Designing a minibinder for acyl-coenzyme A thioesterase 13

The target is acyl-coenzyme A thioesterase 13 from the nematode order Rhabditida. Its site combines an exposed strand near the N-terminus with a largely hydrophobic patch between the sheet and a neighboring helix. All structures and binding effects described here come from computation, and none has been measured.

Target sequence: MQVKPLTASSERIVCEMVVGPGHVNAKGTLHGGQTASLTDIITARAVGLTIKDQAMASIELSVSYFLPVSLGDVIEITAYVLKLGRNVAFTEAEFRRRSDGKLAAKGRHTLAILPKQPKSDGAKIAQY

Starting minibinder, 90 residues: DEISFEELEKELKKMDSKVLKKIKDILKKFKNKKLSPKELEKALGKVFSDSGFSYTESGKLVWAILFSISINPDEDYSSSADYLLKILNQ

Predicted starting complex, target first:
């Protein structure tokens, strides 16, 4: 999956993706699980431009699917930080087909902002 | 303050091959679990700082690389480096 980032700010990230053979189901349309994964990652990274020293965890991830996205389509992905509270961030992502400008899916992602962690030598890339 | 990935690509394209090799070596170490995420961030920041980027510019470059790794999760870290290098070779 090759997602190309275009712009990013504390309130908004814009990306694009060309739907390739590895992204589609048997019908040749974008797999719904890929849309959910992109919602999860991109919205968390949008919050991560502001929240740098605290781990985050998903509370709720949801996606509504409106239109299919075909093999070879370009989809524009826009993630928004709707509200950034002390302990919770509310975000969403919109998935628009470039071919006709129509909204194909919308995701919502609510993240817990966890208390600061001591410095650690242990390593994982935070999903959030 | 907005990050433009097109402008970031132009800045990366100006780097000499020694700098690009350092970035690739750091990403390879991270792929091989030789660096923590924090160590990766610090190492990349030092490369950009030593190459003449400001604190703010270095932070944007590091964030953009970490972002690229995270949004293409099914690719290994050499693919993330190769993606950045493909942009630079255009």
């Amino acid at each position: 999956m090759q997602v190309k980032p275009l712009t990013a700010s504390s309130e908004r990230i814009v990306c694009e993706m060309v739907v390739g053979p590895g992204h589609v189901n048997a019908k040749g349309t974008l797999h719904g699980g890929q849309t959910a994964s992109l919602t999860d990652i991109i919205t968390a990274r949008a919050v991560g431009l502001t929240i740098k020293d605290q781990a985050m965890a998903s509370i709720e991830l949801s996606v509504s699917y409106f239109l299919p996205v075909s093999l070879g389509d370009v989809i524009e992905i826009t993630a928004y930080v709707l509200k950034l509270g002390r302990n919770v961030a509310f975000t969403e992502a919109e998935f628009r087909r470039r071919s006709d400008g129509k909204l194909a899916a919308k995701g919502r992602h609510t993240l817990a902002i966890l208390p600061k962690q001591p410095k650690s030598d242990g390593a994982k890339i935070a999903q959030y | 303050d907005e990050i433009s990935f097109e402008e970031l690509e132009k800045e990366l394209k100006k780097m000499d091959s020694k700098v690009l090799k350092k970035i690739k070596d750091i990403l390879k170490k991270f792929k091989n679990k030789k660096l923590s995420p924090k160590e990766l961030e610090k190492a990349l920041g030092k490369v950009f700082s030593d190459s003449g980027f400001s604190y703010t510019e270095s932070g944007k470059l590091v964030w953009a690389i970490l972002f690229s790794i995270s949004i293409n999760p099914d690719e290994d870290y050499s693919s993330s480096a190769d993606y950045l290098l493909k942009i630079l070779n255009q």

At the start, binder I3 and F5 form backbone hydrogen bonds with target A8 and L6. The binder's fourth helix lays W63 and F67 against the patch around target I13 and R45. Each step mutates the working design, meaning the best design so far.

What do S36->T and L66->M do to the starting binder? Neither S36, in a loop, nor L66, in the fourth helix, touches the target consistently. The pair is predicted to boost binding and enters the working design. The new residues also lack lasting contacts, but binder N72 gains packing against target M1 and V3 and a hydrogen bond to the Q2 backbone. The benefit is probably indirect.

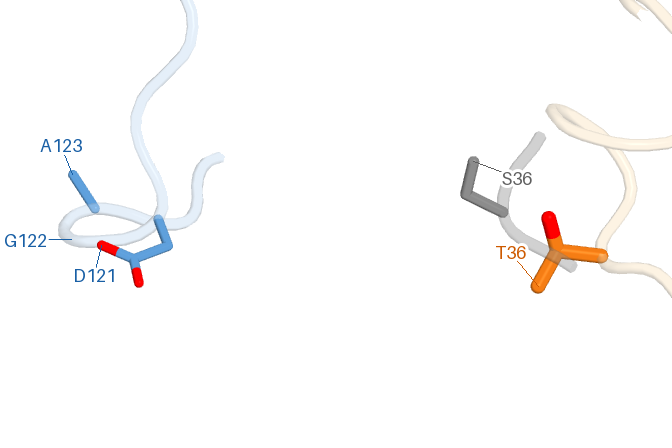
S36->T near target D121, G122 and A123, with the old side chain in gray, the new one in orange and target residues in blue. In every panel, a dashed line is a polar contact in that particular model; the description keeps to bonds found in a majority of the models.

How does the binder respond to F5->L with P73->L? F5, in the first helix, lies along target P5 through A8, while loop residue P73 rests on target I41. Computed binding goes down sharply, and the pair is dropped. No reliable bound arrangement emerges. Leucine may cover the strand less well than a flat ring, and losing proline may loosen the loop.

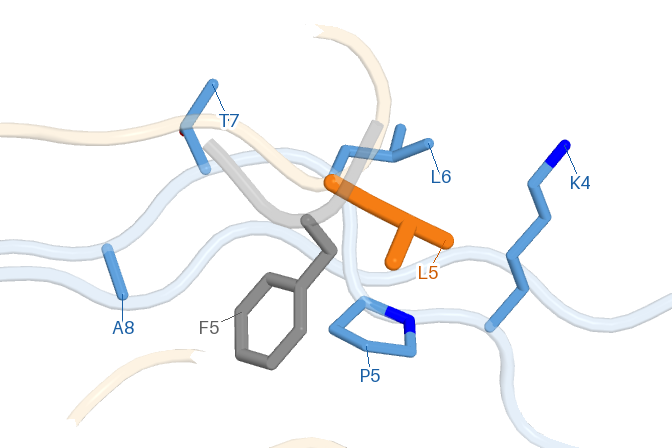
F5->L beside target P5, L6, T7 and A8.

What follows from E2->D and I71->L? Binder E2, in the opening loop, touches target T7 and forms a salt bridge with R12. Binder I71, in the fourth helix, meets target V3 and P5. This step is expected to hurt and is not kept. D2 holds the salt bridge but leaves T7. L71 adds target C15 and R45, while binder W63 loses target I13 and binder F67 loses C15, so the differently branched leucine may displace its neighbors.

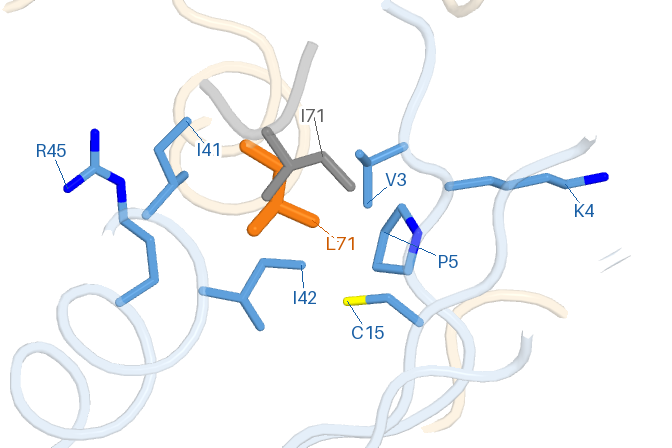
I71->L among target V3, P5, C15 and R45.

What happens with F67->R and P73->F? Binder F67 sits against target P5, I13, C15 and R45, and binder P73 against target I41. The mutations are predicted to diminish binding greatly, so the working design stands. The variant cannot be placed with confidence. A likely cause is the positive charge introduced into a mostly nonpolar patch beside target R45, though the loop mutation may contribute.

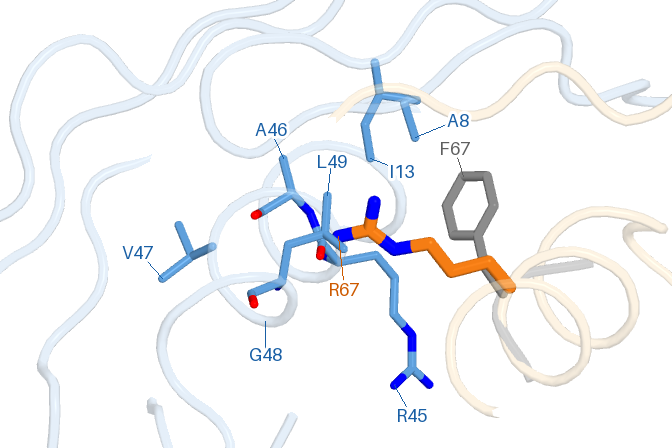
F67->R laid onto the earlier design's pose, near target A8, I13, R45 and L49.

How do E2->L and F67->I fare? They replace the binder's salt bridge partner for target R12 and its ring over target I13 and C15. Computed binding falls, and both are set aside. The binder shifts, with L2 touching only target T7 and I67 moving to target A8 and L49. Either the lost charge pair or poorer filling of the patch could be responsible.

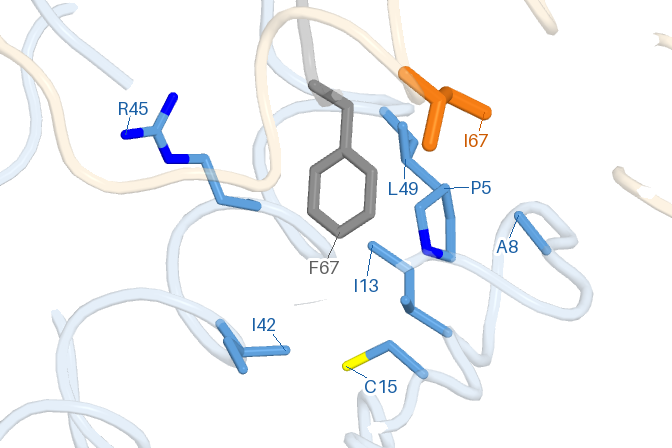
F67->I with target P5, A8, I13, C15 and L49.

What comes of pairing F5->V with N72->M? Binder F5 covers the target strand, and loop residue N72 touches target M1 and V3 while hydrogen bonding to the backbone of Q2 and V3. A large loss of binding is predicted, and the pair is discarded. The binder's position becomes uncertain, plausibly because valine covers less surface and methionine cannot reproduce the hydrogen bonds of an amide.

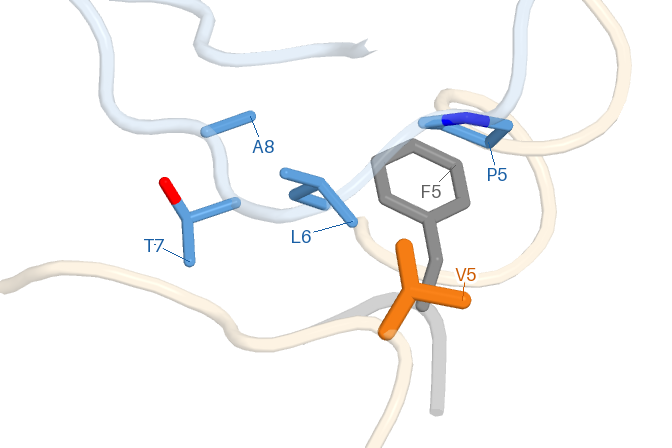
F5->V alongside target P5 through A8.

What if the binder takes F5->Y and F67->Y? Each adds a hydroxyl to a ring, one lying on target P5 through A8 and the other on the I13 patch. The step is expected to hurt badly and is not adopted. Y5 keeps its backbone bond to target L6 but loses T7 and A8, and Y67 loses target C15. These surfaces may have little room for a polar tip.

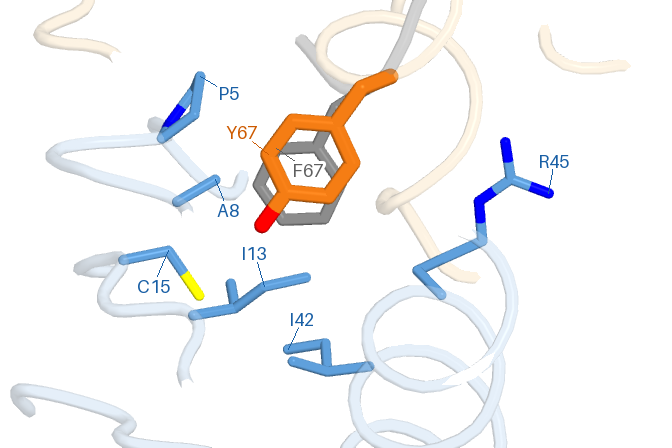
F67->Y near target P5, I13, C15 and R45.

Where does F5->V lead when combined with S68->H? Binder F5 lines the strand, whereas S68, in the fourth helix, only grazes target M1 and P5. Predicted binding drops steeply, leaving the working design unchanged. No dependable pose is found. Both steps containing V5 end this way, which casts suspicion on valine without isolating it.

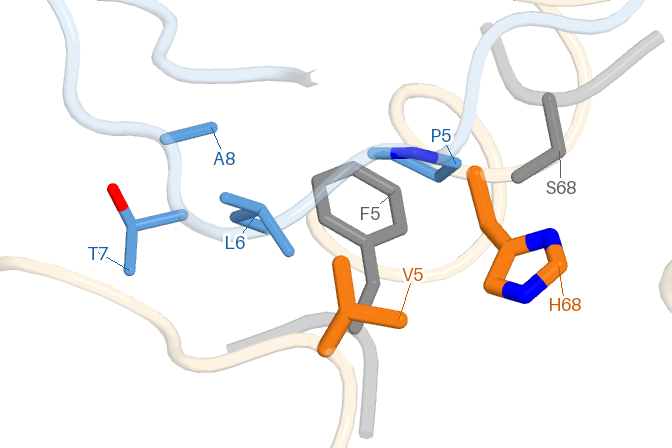
F5->V and S68->H, with target P5 through A8.

What is the effect of F5->I and Y83->F? Besides the ring on target P5 through A8, this alters a residue in the binder's fifth helix that leans on target M1. Computed binding goes far down, and neither mutation stays. In a shifted pose, I5 keeps target P5 and L6 but not T7 or A8, and F83 has no lasting contact. The backbone bond to L6 survives, suggesting that it is not enough alone.

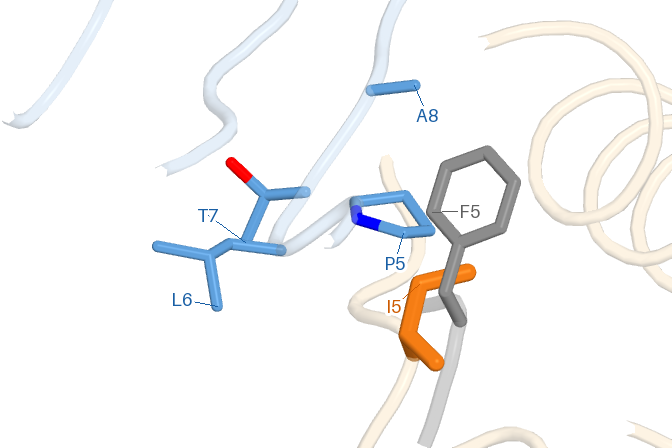
F5->I next to target P5, L6, T7 and A8.

And E2->R together with F5->M? Binder E2 pairs with target R12, close to where binder F5 meets the strand. This combination is predicted to diminish binding severely and is left behind. There is no trustworthy pose to inspect, but R2 could repel target R12, and flexible methionine may be a poor substitute for a rigid ring.

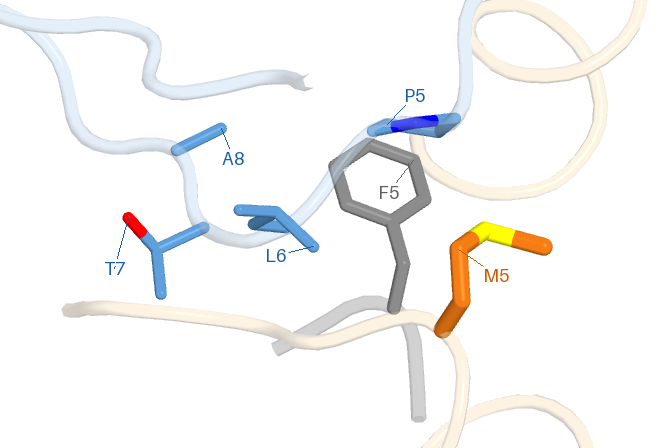
F5->M by target P5 through A8.

What do P37->Y and S68->V bring? In the working design, P37 in the third helix has no stable target contact, and S68 just brushes target M1 and P5. Computed binding goes up, and both are carried forward. V68 packs against target M1, while Y37 lightly meets target R45. Extra nonpolar surface at the rim may explain the gain, though neither mutation can be credited alone.

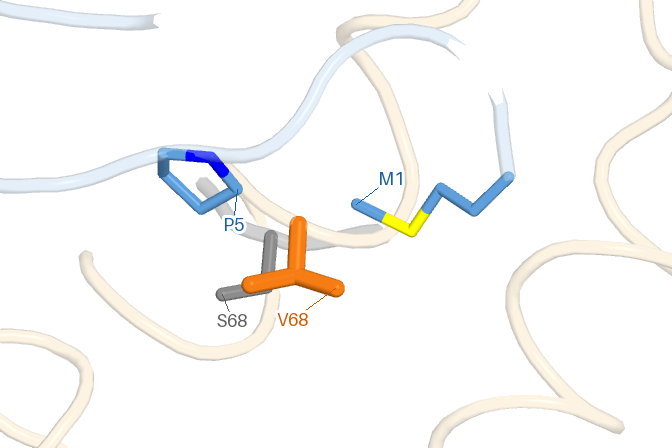
S68->V with target M1 and P5.

How do E41->Y and W63->L affect the complex? Binder E41, in the third helix, makes no regular contact. Binder W63 lies against target A8, I13, R45 and L49 and hydrogen bonds to the R45 backbone. The pair is expected to help and joins the working design. The binder shifts, putting L63 against target A8, S9, S10 and L49. Binder Y41 and Y37 now pack against target K52, and binder K38 forms a salt bridge with target D53, although F5 and F67 give up some contacts. A smaller but still hydrophobic residue at binder position 63 may let the third helix engage.

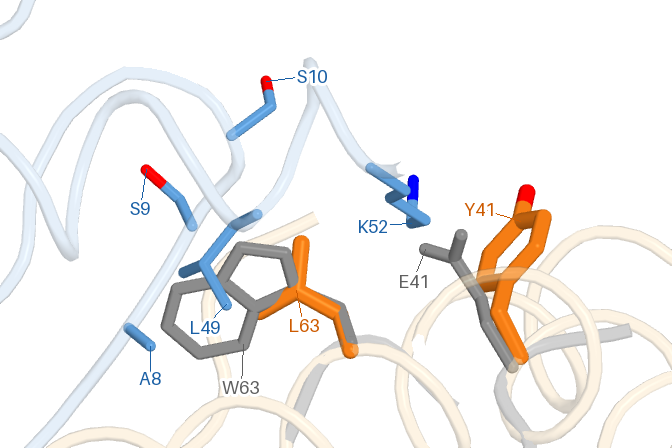
W63->L and E41->Y, with the old binder laid onto the new pose, near target A8, S9, S10, L49 and K52.

What about K38->S with S70->M? Binder K38 touches target K52 and pairs with D53, but also lies near the positive K116. Binder S70, in the fourth helix, hydrogen bonds through its backbone to target R45. Modelled binding declines, so the step is not retained. S38 hydrogen bonds to D53, and M70 adds packing on target R45 and G48. However, binder Y37 loses K52 and binder L63 loses target S10, perhaps because the bulkier methionine disturbs the fit.

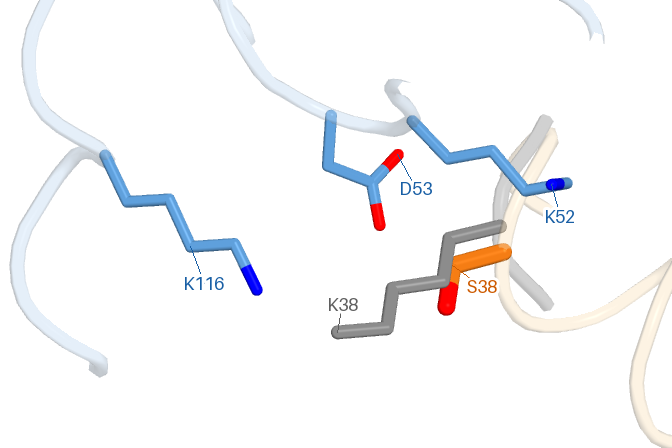
K38->S near target K52, D53 and K116.

What results from F67->E and D74->S? Binder F67 now contacts target P5, T7, A8, I13 and L49, while loop residue D74 has no consistent partner. The step is expected to hurt greatly and is rejected. The binder finds no convincing placement, most likely because burying a carboxylate against nonpolar side chains is costly.

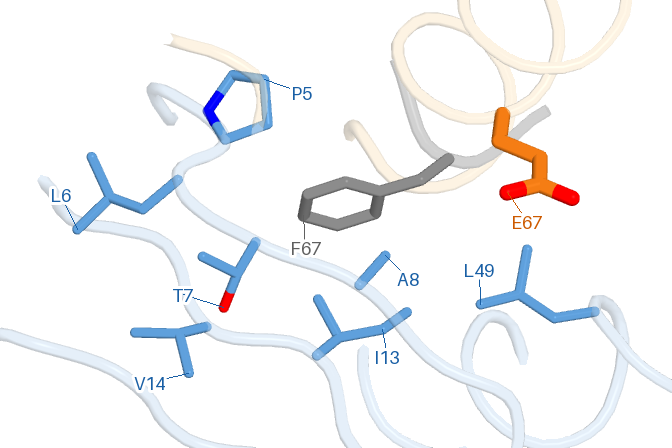
F67->E amid target P5, T7, A8, I13 and L49.

How does the binder take K38->T and E75->D? K38 supplies the salt bridge to target D53, and E75 sits in a loop without regular target contact. Computed binding is essentially unchanged, and the working design stays as it is. T38 hydrogen bonds to the backbone of target K52, and binder P73 picks up target V3. The salt bridge therefore appears replaceable.

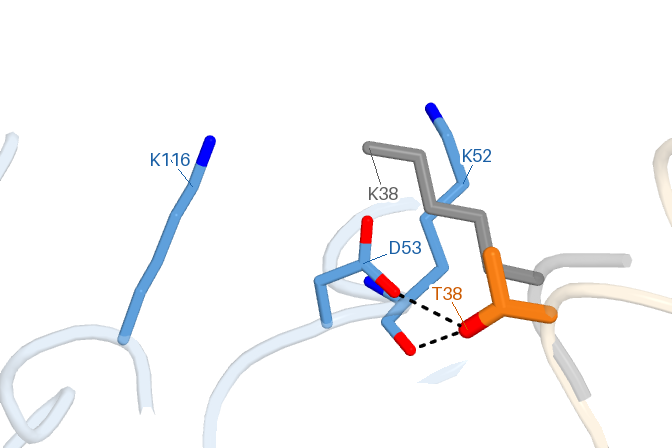
K38->T beside target K52, D53 and K116.

What changes with E2->M and Y41->F? Binder E2 touches target T7 and S9 and pairs with R12, while binder Y41 rests on target K52. Predicted binding falls a long way, and the pair is dropped. M2 spreads over target T7, A8, S9 and R12, and F41 still meets K52. The added packing may fail to repay the lost salt bridge, though the missing hydroxyl could also matter.

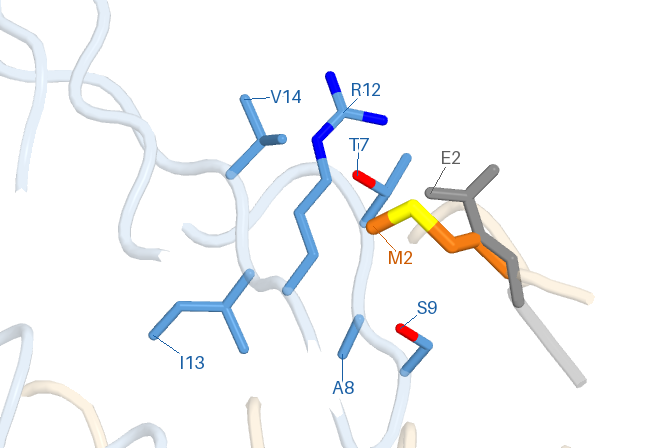
E2->M with target T7, A8, S9 and R12.

Where do K38->D and L63->S take the design? Binder K38 contacts target K52 and D53, and binder L63 covers target A8 through S10 and L49. The mutations are predicted to diminish binding and are not kept. Neither new residue holds a contact, the pose moves, and binder Y37 and Y41 both leave K52. Serine is probably too small and polar here, and aspartate may be repelled by target D53.

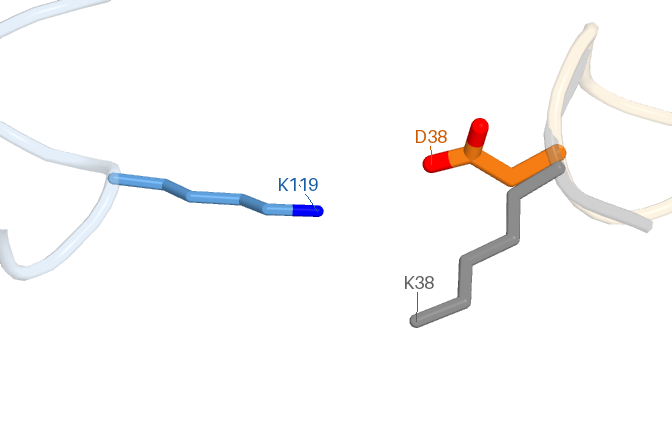
K38->D, with the old binder laid onto the new pose and target K119 shown.

What do Y41->H and V68->L do together? Binder Y41 lies on target K52, and binder V68 now on target P5. Computed binding goes down markedly, so the working design is retained. H41 and L68 keep those same partners, and the contacts do not explain the loss.

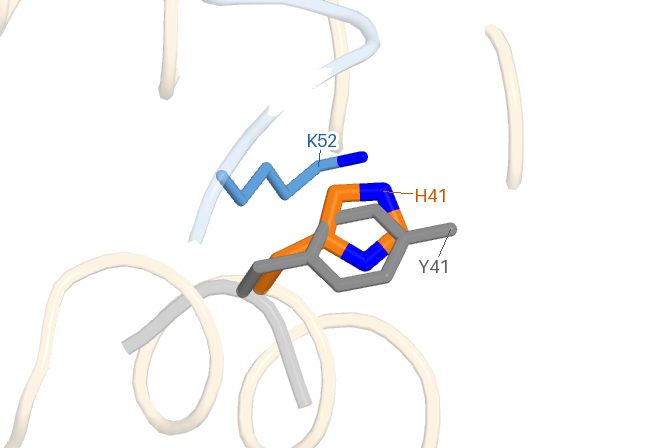
Y41->H next to target K52.

The best design overall carries S36->T, P37->Y, E41->Y, W63->L, L66->M and S68->V. It is predicted to bind far better than the start, with a confidently modelled interface.

Final sequence: DEISFEELEKELKKMDSKVLKKIKDILKKFKNKKLTYKELYKALGKVFSDSGFSYTESGKLVLAIMFVISINPDEDYSSSADYLLKILNQ

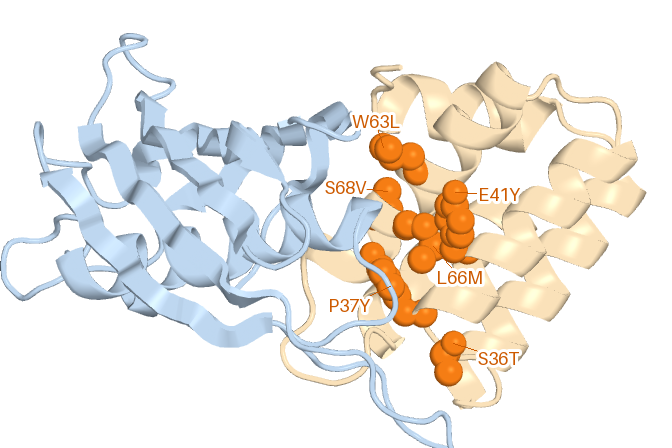
The whole final complex, with the target in pale blue, the binder in pale orange and side chains that differ from the start as orange spheres.

What, then, does this target want from a binder? The mutations all come in pairs, so preferences at single positions are inferences. Along the target strand, the predictions favor backbone hydrogen bonds from binder positions 3 and 5, phenylalanine at 5, and glutamate at 2 facing target R12. Over the hydrophobic patch they favor phenylalanine at binder position 67, surrounded by the aliphatic L63, V68 and I71, with a small residue at 70 and N72 bonding to the backbone of target V3. On the binder's third helix they favor tyrosines at 37 and 41 against target K52, while position 38 appears to accept lysine or threonine.

The predictions argue against replacing binder F5 or F67, even with tyrosine, and especially against a charge at 67. They also disfavor losing the glutamate at 2 or putting a small polar residue at 63. More packing by one side chain is no guarantee of better predicted binding when a salt bridge or its neighbors' contacts are lost along the way.